# Designing a minibinder against a DUF2441 protein

The target was a DUF2441 domain-containing protein from the Bacillus cereus group.

Target sequence: MGNFEKTKLYHIRNTNANSKLVIGQLLHAGQEYNPFYGVYEKKEIEKITMDPNYLLGLTTYYWHFARESTLEEVRREHFPSLPSRQKCLYVTSPENLNYWLETFKHTECQVVEVQIMGKLFKCDASLIEGNPKALSRVRNNAMRYWKGEIVNKEKVEYLVEGEVKVVHILNKKEINSITKKSGRVMTGFWQ

Starting binder sequence: MSREEENEKIKASLEFLVDLLRETRDPELKKELAKLSIEIAKLESEDNPDDILEEIKEIVEEEES

Predicted complex (target, then binder):
Amino acid sequence: MGNFEKTKLYHIRNTNANSKLVIGQLLHAGQEYNPFYGVYEKKEIEKITMDPNYLLGLTTYYWHFARESTLEEVRREHFPSLPSRQKCLYVTSPENLNYWLETFKHTECQVVEVQIMGKLFKCDASLIEGNPKALSRVRNNAMRYWKGEIVNKEKVEYLVEGEVKVVHILNKKEINSITKKSGRVMTGFWQ
Amino acid sequence: MSREEENEKIKASLEFLVDLLRETRDPELKKELAKLSIEIAKLESEDNPDDILEEIKEIVEEEES
Repeated sequence: MGNFEKTKLYHIRNTNANSKLVIGQLLHAGQEYNPFYGVYEKKEIEKITMDPNYLLGLTTYYWHFARESTLEEVRREHFPSLPSRQKCLYVTSPENLNYWLETFKHTECQVVEVQIMGKLFKCDASLIEGNPKALSRVRNNAMRYWKGEIVNKEKVEYLVEGEVKVVHILNKKEINSITKKSGRVMTGFWQ
Repeated sequence: MSREEENEKIKASLEFLVDLLRETRDPELKKELAKLSIEIAKLESEDNPDDILEEIKEIVEEEES
């Protein structure tokens, strides 16, 4: 079957929550919930504290759970062969690495280059991210997401199902080289 | 966050919660969401949010019938 990938693909791993990956390690995506989805738990609301930040935080928890549940429902109904967001491995390209790294700026993370021997689906996270919204709008956006519509190339992500091999662990110099070439630098919002 | 931006986020959250409450079929989750929706509704208004509280109550009662 010739060359499957002409562009290098990267996975960003939160090493605060997970053990570090090593070169040659095989990962099997699609069987267990990934750390992004986690196991969201139903909880009774305690009336002891009425702090608005706590209540809005709990609402954000339910929002993320509902959003991901709705995305999975649409996938199962209309796109059952595509990888599930709840069980996939997330990977990115050199062009998008900087954006996704910024979402990890408050955590210690590892960037690894991977070879994918399973399913790979290119999609646009901008269609599904944001503040809470009506579930009918979430369903409409989920259809666009699963069709592979790209409206914001900066927020492209890739969902992986199947076997994945770690082939290289990037150091800071390599990461900076990739993110500098994308036209974005990690100077924050001062520039 | 400005007071206006905070109020808009609270309103969006409440609209989402009420919509989720209508679609949830698990009775234990439905009760939990109703409790949360009531508390969020109290944050949205400095006045009594009677109209929204009655809507939440009706949604819960319709599913019990």

Every structure and every effect on binding described here came from computation, not experiment.

## 1. S13T/L17S

Both replacements lay in the binder's first helix, where S13 grazed target L56, T59 and P132, and L17 rested on T59. The S13T/L17S variant gained predicted affinity and became the running best.

The binder shifted: T13 met target L55, S17 only brushed T59, and E6, K9 and I10 picked up contacts at target P52 or M50. Threonine's extra methyl and the smaller side chain at 17 may have allowed this seating, but their effects could not be separated.

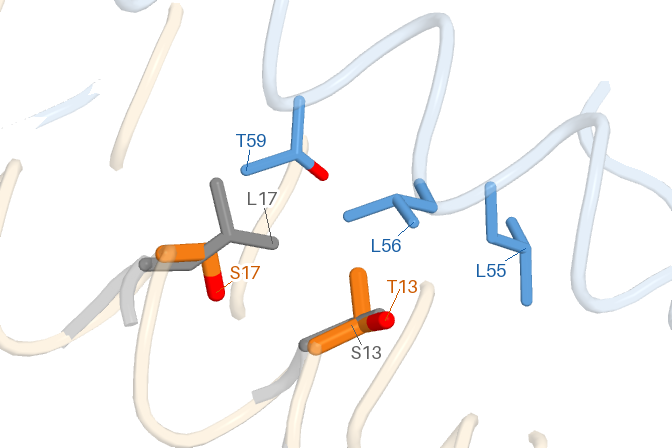
S13T/L17S near target L55, L56 and T59, with the old binder laid onto the new pose, old side chains gray, new ones orange and target residues blue. Each close-up shows one of several predicted models, with close polar atoms joined by dashes; the discussion ignores those that don't recur across predictions.

## 2. E32I

Binder E32, in the second helix, lay against target Y62. Per the model, E32I probably boosted affinity greatly, and it was carried forward.

I32 kept Y62 and added target Y40. A branched hydrocarbon likely suited these aromatic rings better than a carboxylate, which is costly to remove from water.

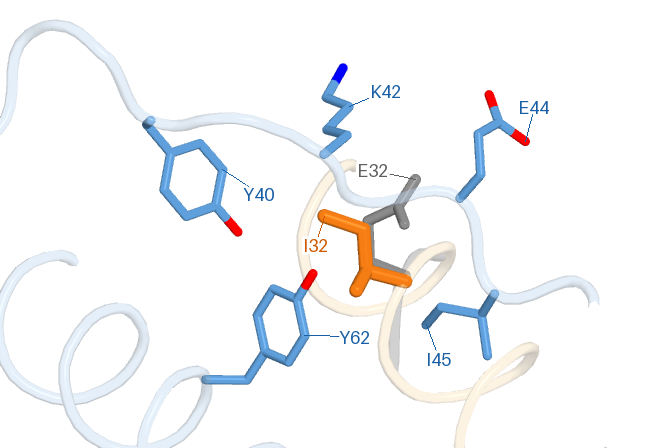
E32I among target Y40, K42, E44, I45 and Y62.

## 3. T13V/F16I/L29I

In the first helix, T13 touched target L55, while F16 spanned L56, T59, T60, W63 and P132. In the second, L29 met target Y40, F65 and A66. T13V/F16I/L29I yielded a binder predicted to grip far less firmly than the running best, and was dropped.

V13 added L56, but I16 merely skimmed L56 and T59, and I29 lost Y40. Removing the broad phenyl ring was a plausible cause, though it was not tested alone.

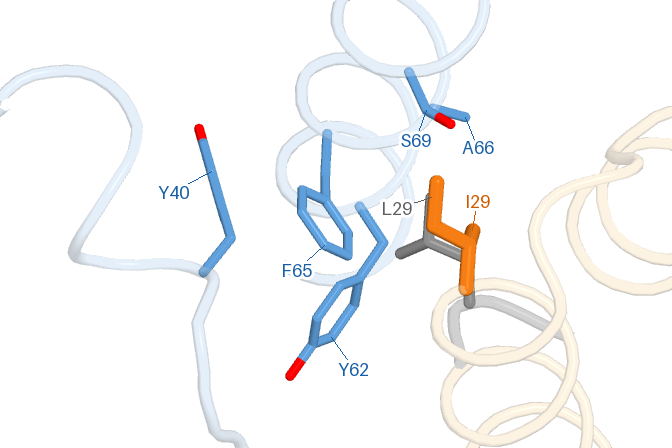
L29I beside target Y40, Y62, F65, A66 and S69.

## 4. K9R/L20E/E28F

First-helix K9 rested on target P52, and L20 on W63, A66 and L135. Second-helix E28 formed a salt bridge with target K42. Judged against the running best, K9R/L20E/E28F conferred greatly diminished predicted binding and was discarded.

No reliable pose emerged, so the new contacts were unknown. Placing a charge in L20's nonpolar site may have hurt, as may removing the salt bridge.

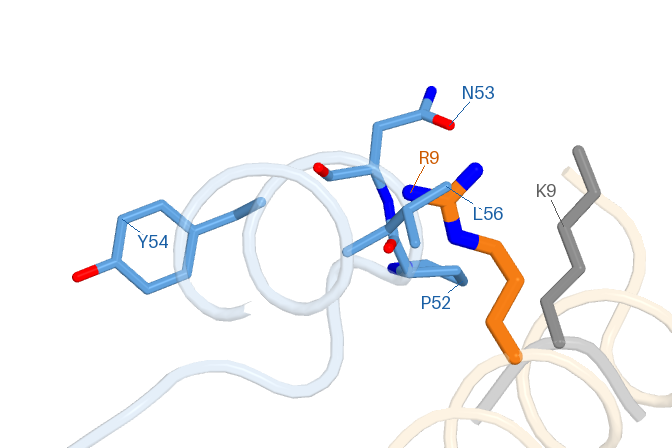
K9R near target P52, N53, Y54 and L56, with the variant laid onto the earlier design's pose.

## 5. E39M

Binder E39, in the second helix, leaned on target I45 and I48. The E39M variant roughly kept its predicted affinity, and the running best stood.

Methionine touched the same isoleucines. Glutamate's carbon stem perhaps already supplied much of the useful packing.

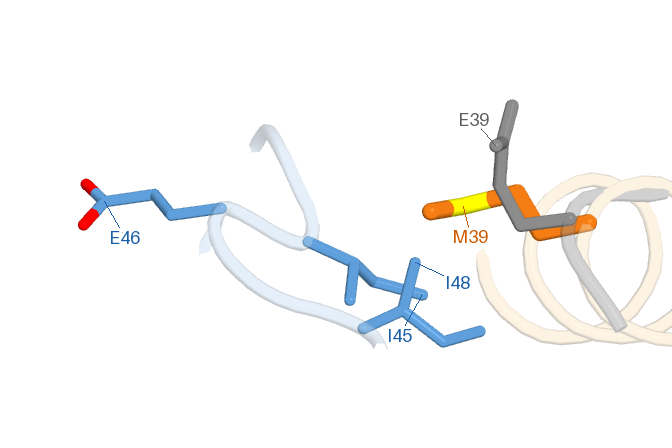
E39M beside target I45, E46 and I48.

## 6. F16N/K35I

First-helix F16 covered the target patch around W63, and second-helix K35 touched target I45. Per the model, F16N/K35I probably lowered affinity sharply, and neither replacement was kept.

I35 still met I45, whereas N16 made no lasting contact. As in design 3, this suggested that a smaller side chain could not stand in for the ring, although K35I may have contributed.

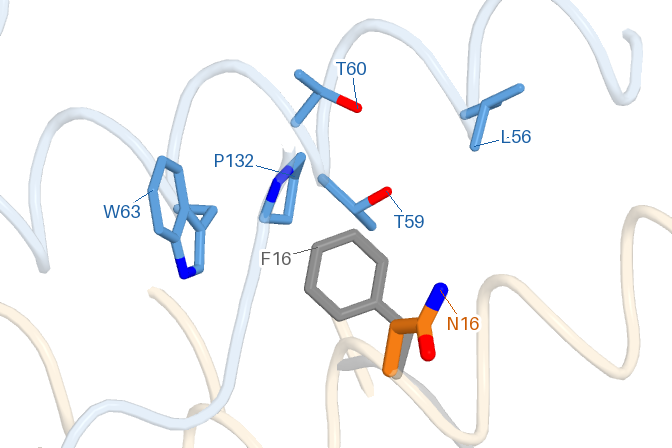
F16N facing target L56, T59, T60, W63 and P132.

## 7. T13K

T13 sat against target L55 from the binder's first helix. T13K yielded a binder expected to grip less firmly than the running best, so threonine stayed.

K13 lay on target L56 instead. The second helix gained contacts with L55 and L56, but binder E6, K9 and I10 all lost target P52. The long, charged lysine probably fitted poorly among the leucines and unsettled the start of the first helix.

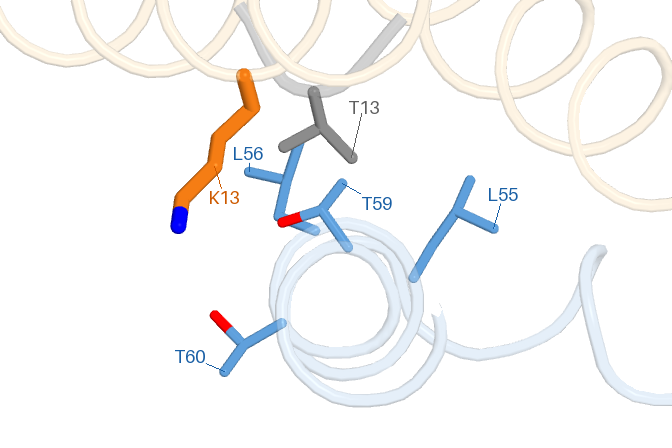
T13K near target L55, L56, T59 and T60.

## 8. T13V/I32Y/L36T

Binder T13 touched target L55. In the second helix, I32 met target Y40 and Y62, and L36 met I45, L58 and T59. Judged against the running best, T13V/I32Y/L36T conferred much weaker predicted binding and was set aside.

V13 again added L56. Y32 exchanged Y40 for target K42, K43 and E44, hydrogen-bonding to the K42 backbone, while T36 only grazed I48, L58 and Y62. The lost leucine packing may have outweighed the added contacts.

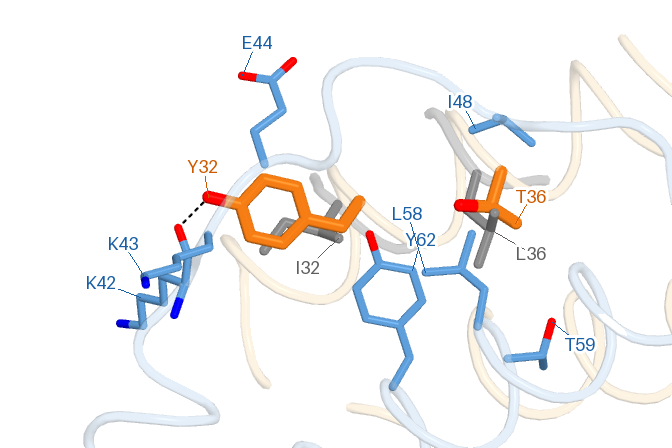
I32Y/L36T among target K42, K43, E44, I48, L58, T59 and Y62.

## 9. F16Y/L20W/I32L

First-helix F16 and L20 shared target W63, with L20 also on A66 and L135; second-helix I32 lay on target Y40 and Y62. The F16Y/L20W/I32L variant lost a great deal of predicted affinity and was not retained.

The pose moved. Y16 left W63 for target P132, K133 and A134. W20 kept its partners, added P132 and hydrogen-bonded to the K133 backbone. L32 touched target F65 and made a backbone hydrogen bond to Y62. The enlarged side chains perhaps crowded the site, as the binder also lost contacts with P52 and L55.

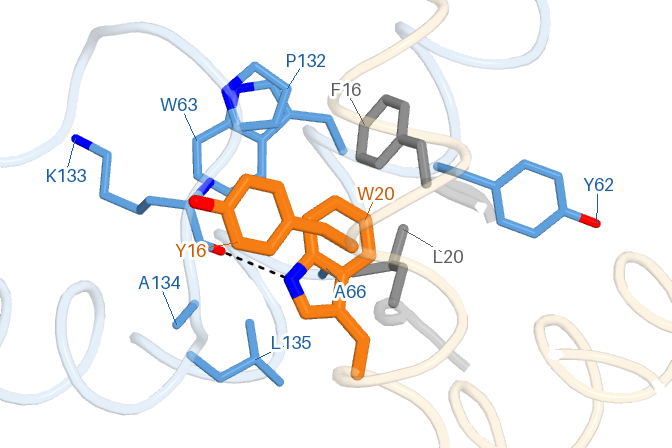
L20W/F16Y beside target Y62, W63, A66, P132, K133, A134 and L135.

## 10. L20I/E23K/D26T

Late in the first helix, L20 and E23 both touched target L135, and E23 hydrogen-bonded to its backbone. In the following loop, D26 hydrogen-bonded to target S69. Per the model, L20I/E23K/D26T probably cut affinity severely, leaving the running best unchanged.

No pose could be placed with confidence. Lysine cannot accept a hydrogen bond as glutamate can, and the β-branched replacements may have fitted poorly, but the cause remained open.

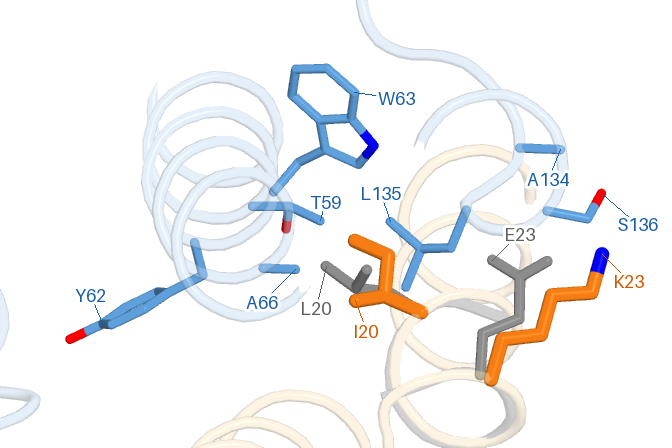
L20I/E23K near target W63, A66, A134, L135 and S136.

## 11. D26N/L43E/E44S

Loop residue D26 bonded to target S69. L43, ending the second helix, lay on target I48 and M50, while binder E44 just beyond had no stable partner. D26N/L43E/E44S yielded a binder predicted to grip more firmly, and it became the running best.

N26 preserved the hydrogen bond, E43 retained only M50, and S44 brushed M50. Binder L29 and I32 lost target Y40, and R25 lost a salt bridge to target E73. These contacts did not explain the gain.

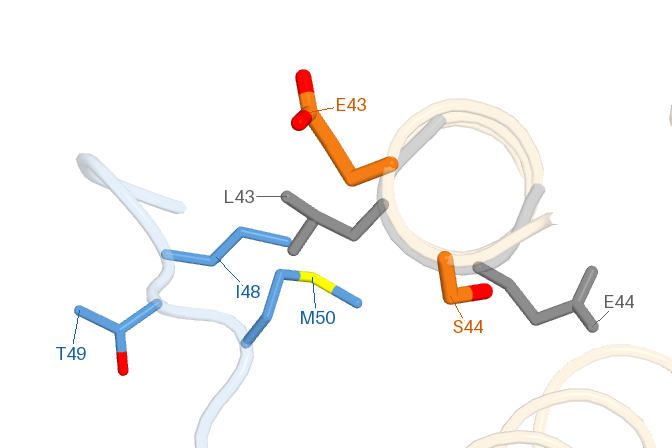
L43E/E44S beside target I48, T49 and M50.

## 12. K9G/T13V/E23L

Along the first helix, K9 touched target P52, T13 touched L55, and E23 met A134 and L135, bonding to the L135 backbone. Judged against the running best, K9G/T13V/E23L conferred diminished predicted binding and was dropped.

G9 scarcely reached P52, and V13 added L56. L23 stayed on L135 and made a backbone hydrogen bond to target R139, but lacked the bond to L135. That loss, or glycine's tendency to loosen helices, could have been responsible.

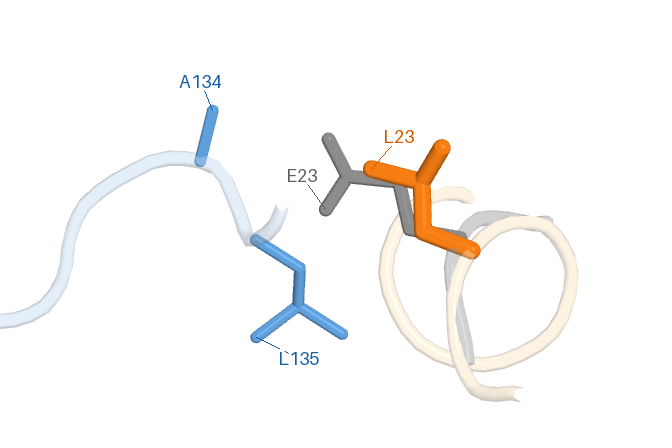
E23L next to target A134 and L135.

## 13. E6R

Binder E6, early in the first helix, rested on target P52. The E6R variant essentially kept its predicted affinity and was not adopted at this point.

R6 held P52 and added a hydrogen bond to the backbone of target M50. Such a bond competes with water, which may have limited its value.

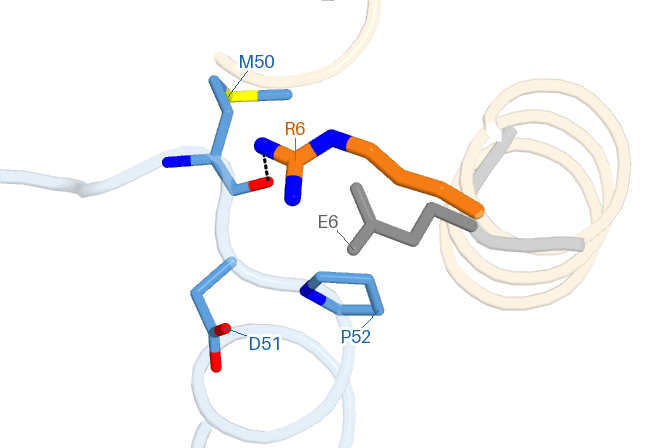
E6R beside target M50, D51 and P52.

## 14. D51E

Binder D51, in the third helix, had no persistent target contact. Per the model, D51E probably did little to affinity, and the running best remained.

E51 likewise made no steady contact, as might be expected of a charge-preserving replacement away from the interface.

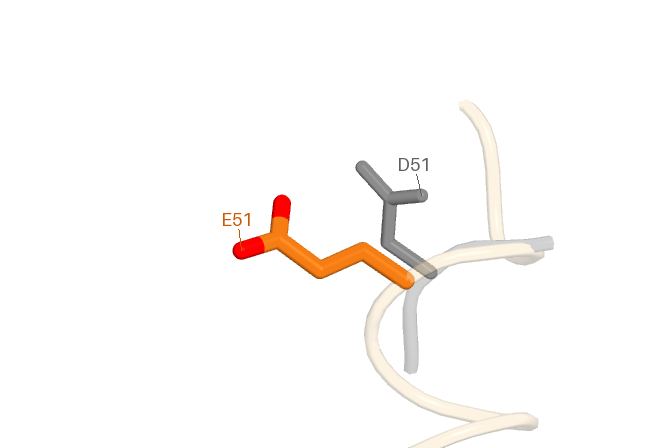
D51E, with no target residue close enough to be drawn.

## 15. L21Y/N26D/E43L

First-helix L21 had no regular partner, loop N26 bonded to target S69, and second-helix E43 touched target M50. L21Y/N26D/E43L yielded a binder expected to grip less firmly than the running best, and was discarded.

Y21 found no partner, D26 kept the bond, and L43 regained target I48. Elsewhere, binder L33 lost target Y62, and I40 lost L55. Undoing two replacements from design 11 may have undone their benefit, though L21Y confounded the comparison.

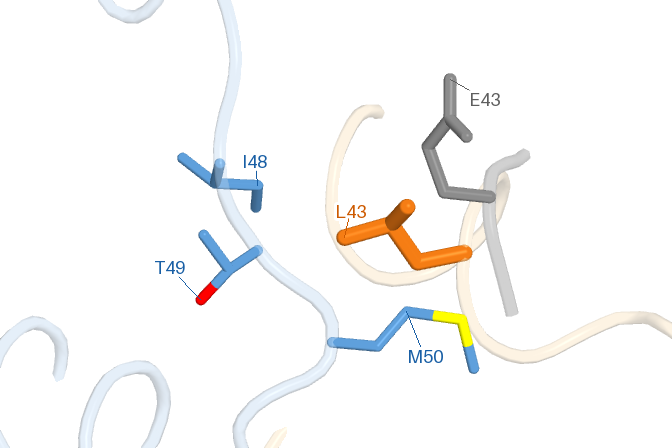
E43L beside target I48, T49 and M50.

## 16. E6R/P27K/E39K

First-helix E6 touched target P52. In the second helix, P27 made no steady contact and E39 lay on target I48. Judged against the running best, E6R/P27K/E39K conferred improved predicted binding, and all three were carried forward.

R6 again bonded to the backbone of target M50, K39 reached both I48 and M50, and K27 had no lasting partner. Since E6R alone had changed little, the gain probably involved the lysines or the combination.

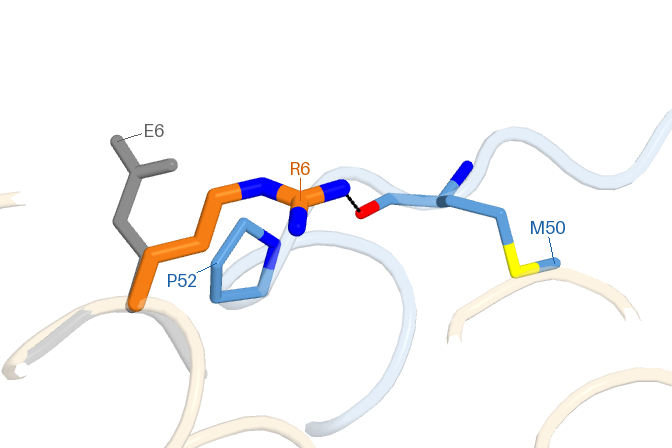
E6R next to target M50 and P52.

## 17. E28M

Binder E28, early in the second helix, now leaned on target K43. The E28M variant kept about the same predicted affinity and was not adopted.

M28 met target E41 and F65 instead, while binder L20 lost target Y62 and I32 lost K43. Gains and losses may have cancelled.

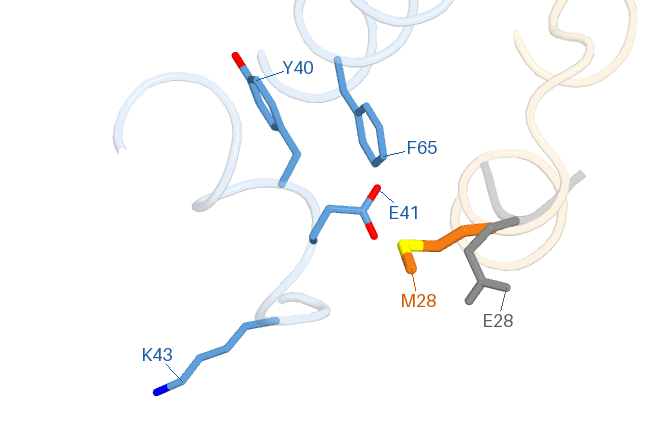
E28M among target Y40, E41, K43 and F65.

## What the predictions favor

Design 16 was the best overall, with a confidently modelled interface and far stronger predicted binding than the start. It carried E6R/S13T/L17S/D26N/P27K/E32I/E39K/L43E/E44S.

Final binder sequence: MSREERNEKIKATLEFSVDLLRETRNKELKKILAKLSIKIAKESSEDNPDDILEEIKEIVEEEES

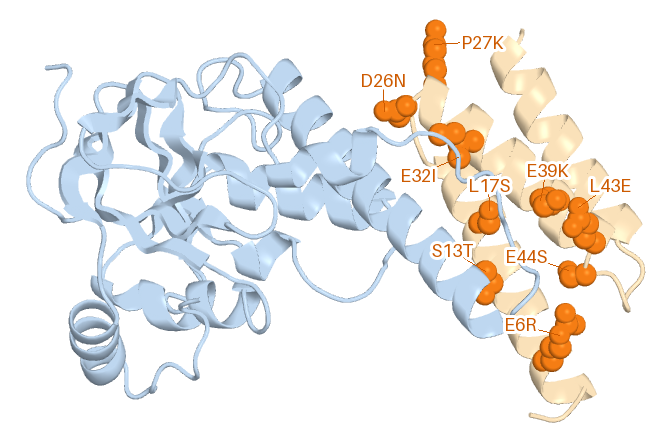
The final complex, with the target pale blue, the binder pale orange and side chains that differ from the start shown as orange spheres.

The predictions favored a nonpolar center: binder F16 and L20 around target W63, and L29, I32, L33 and L36 around target Y62. Isoleucine in place of glutamate at 32 was the clearest single gain. Position 13 suited a compact threonine against target L55, with I10 and I40 packing alongside.

At the edges, the favored design used polar side chains: E23 bonded to the backbone of target L135, N26 to S69, and K35 paired with target E44. The long side chains of R6, K9, K39 and E43 lay over target I48, M50 or P52.

The predictions argued against lysine at 13 and, less directly because the replacements came in groups, against shrinking F16 or L36, enlarging 16 and 20 together, putting a charge at 20, or replacing E23. Methionine at 28 or 39 offered no clear predicted benefit.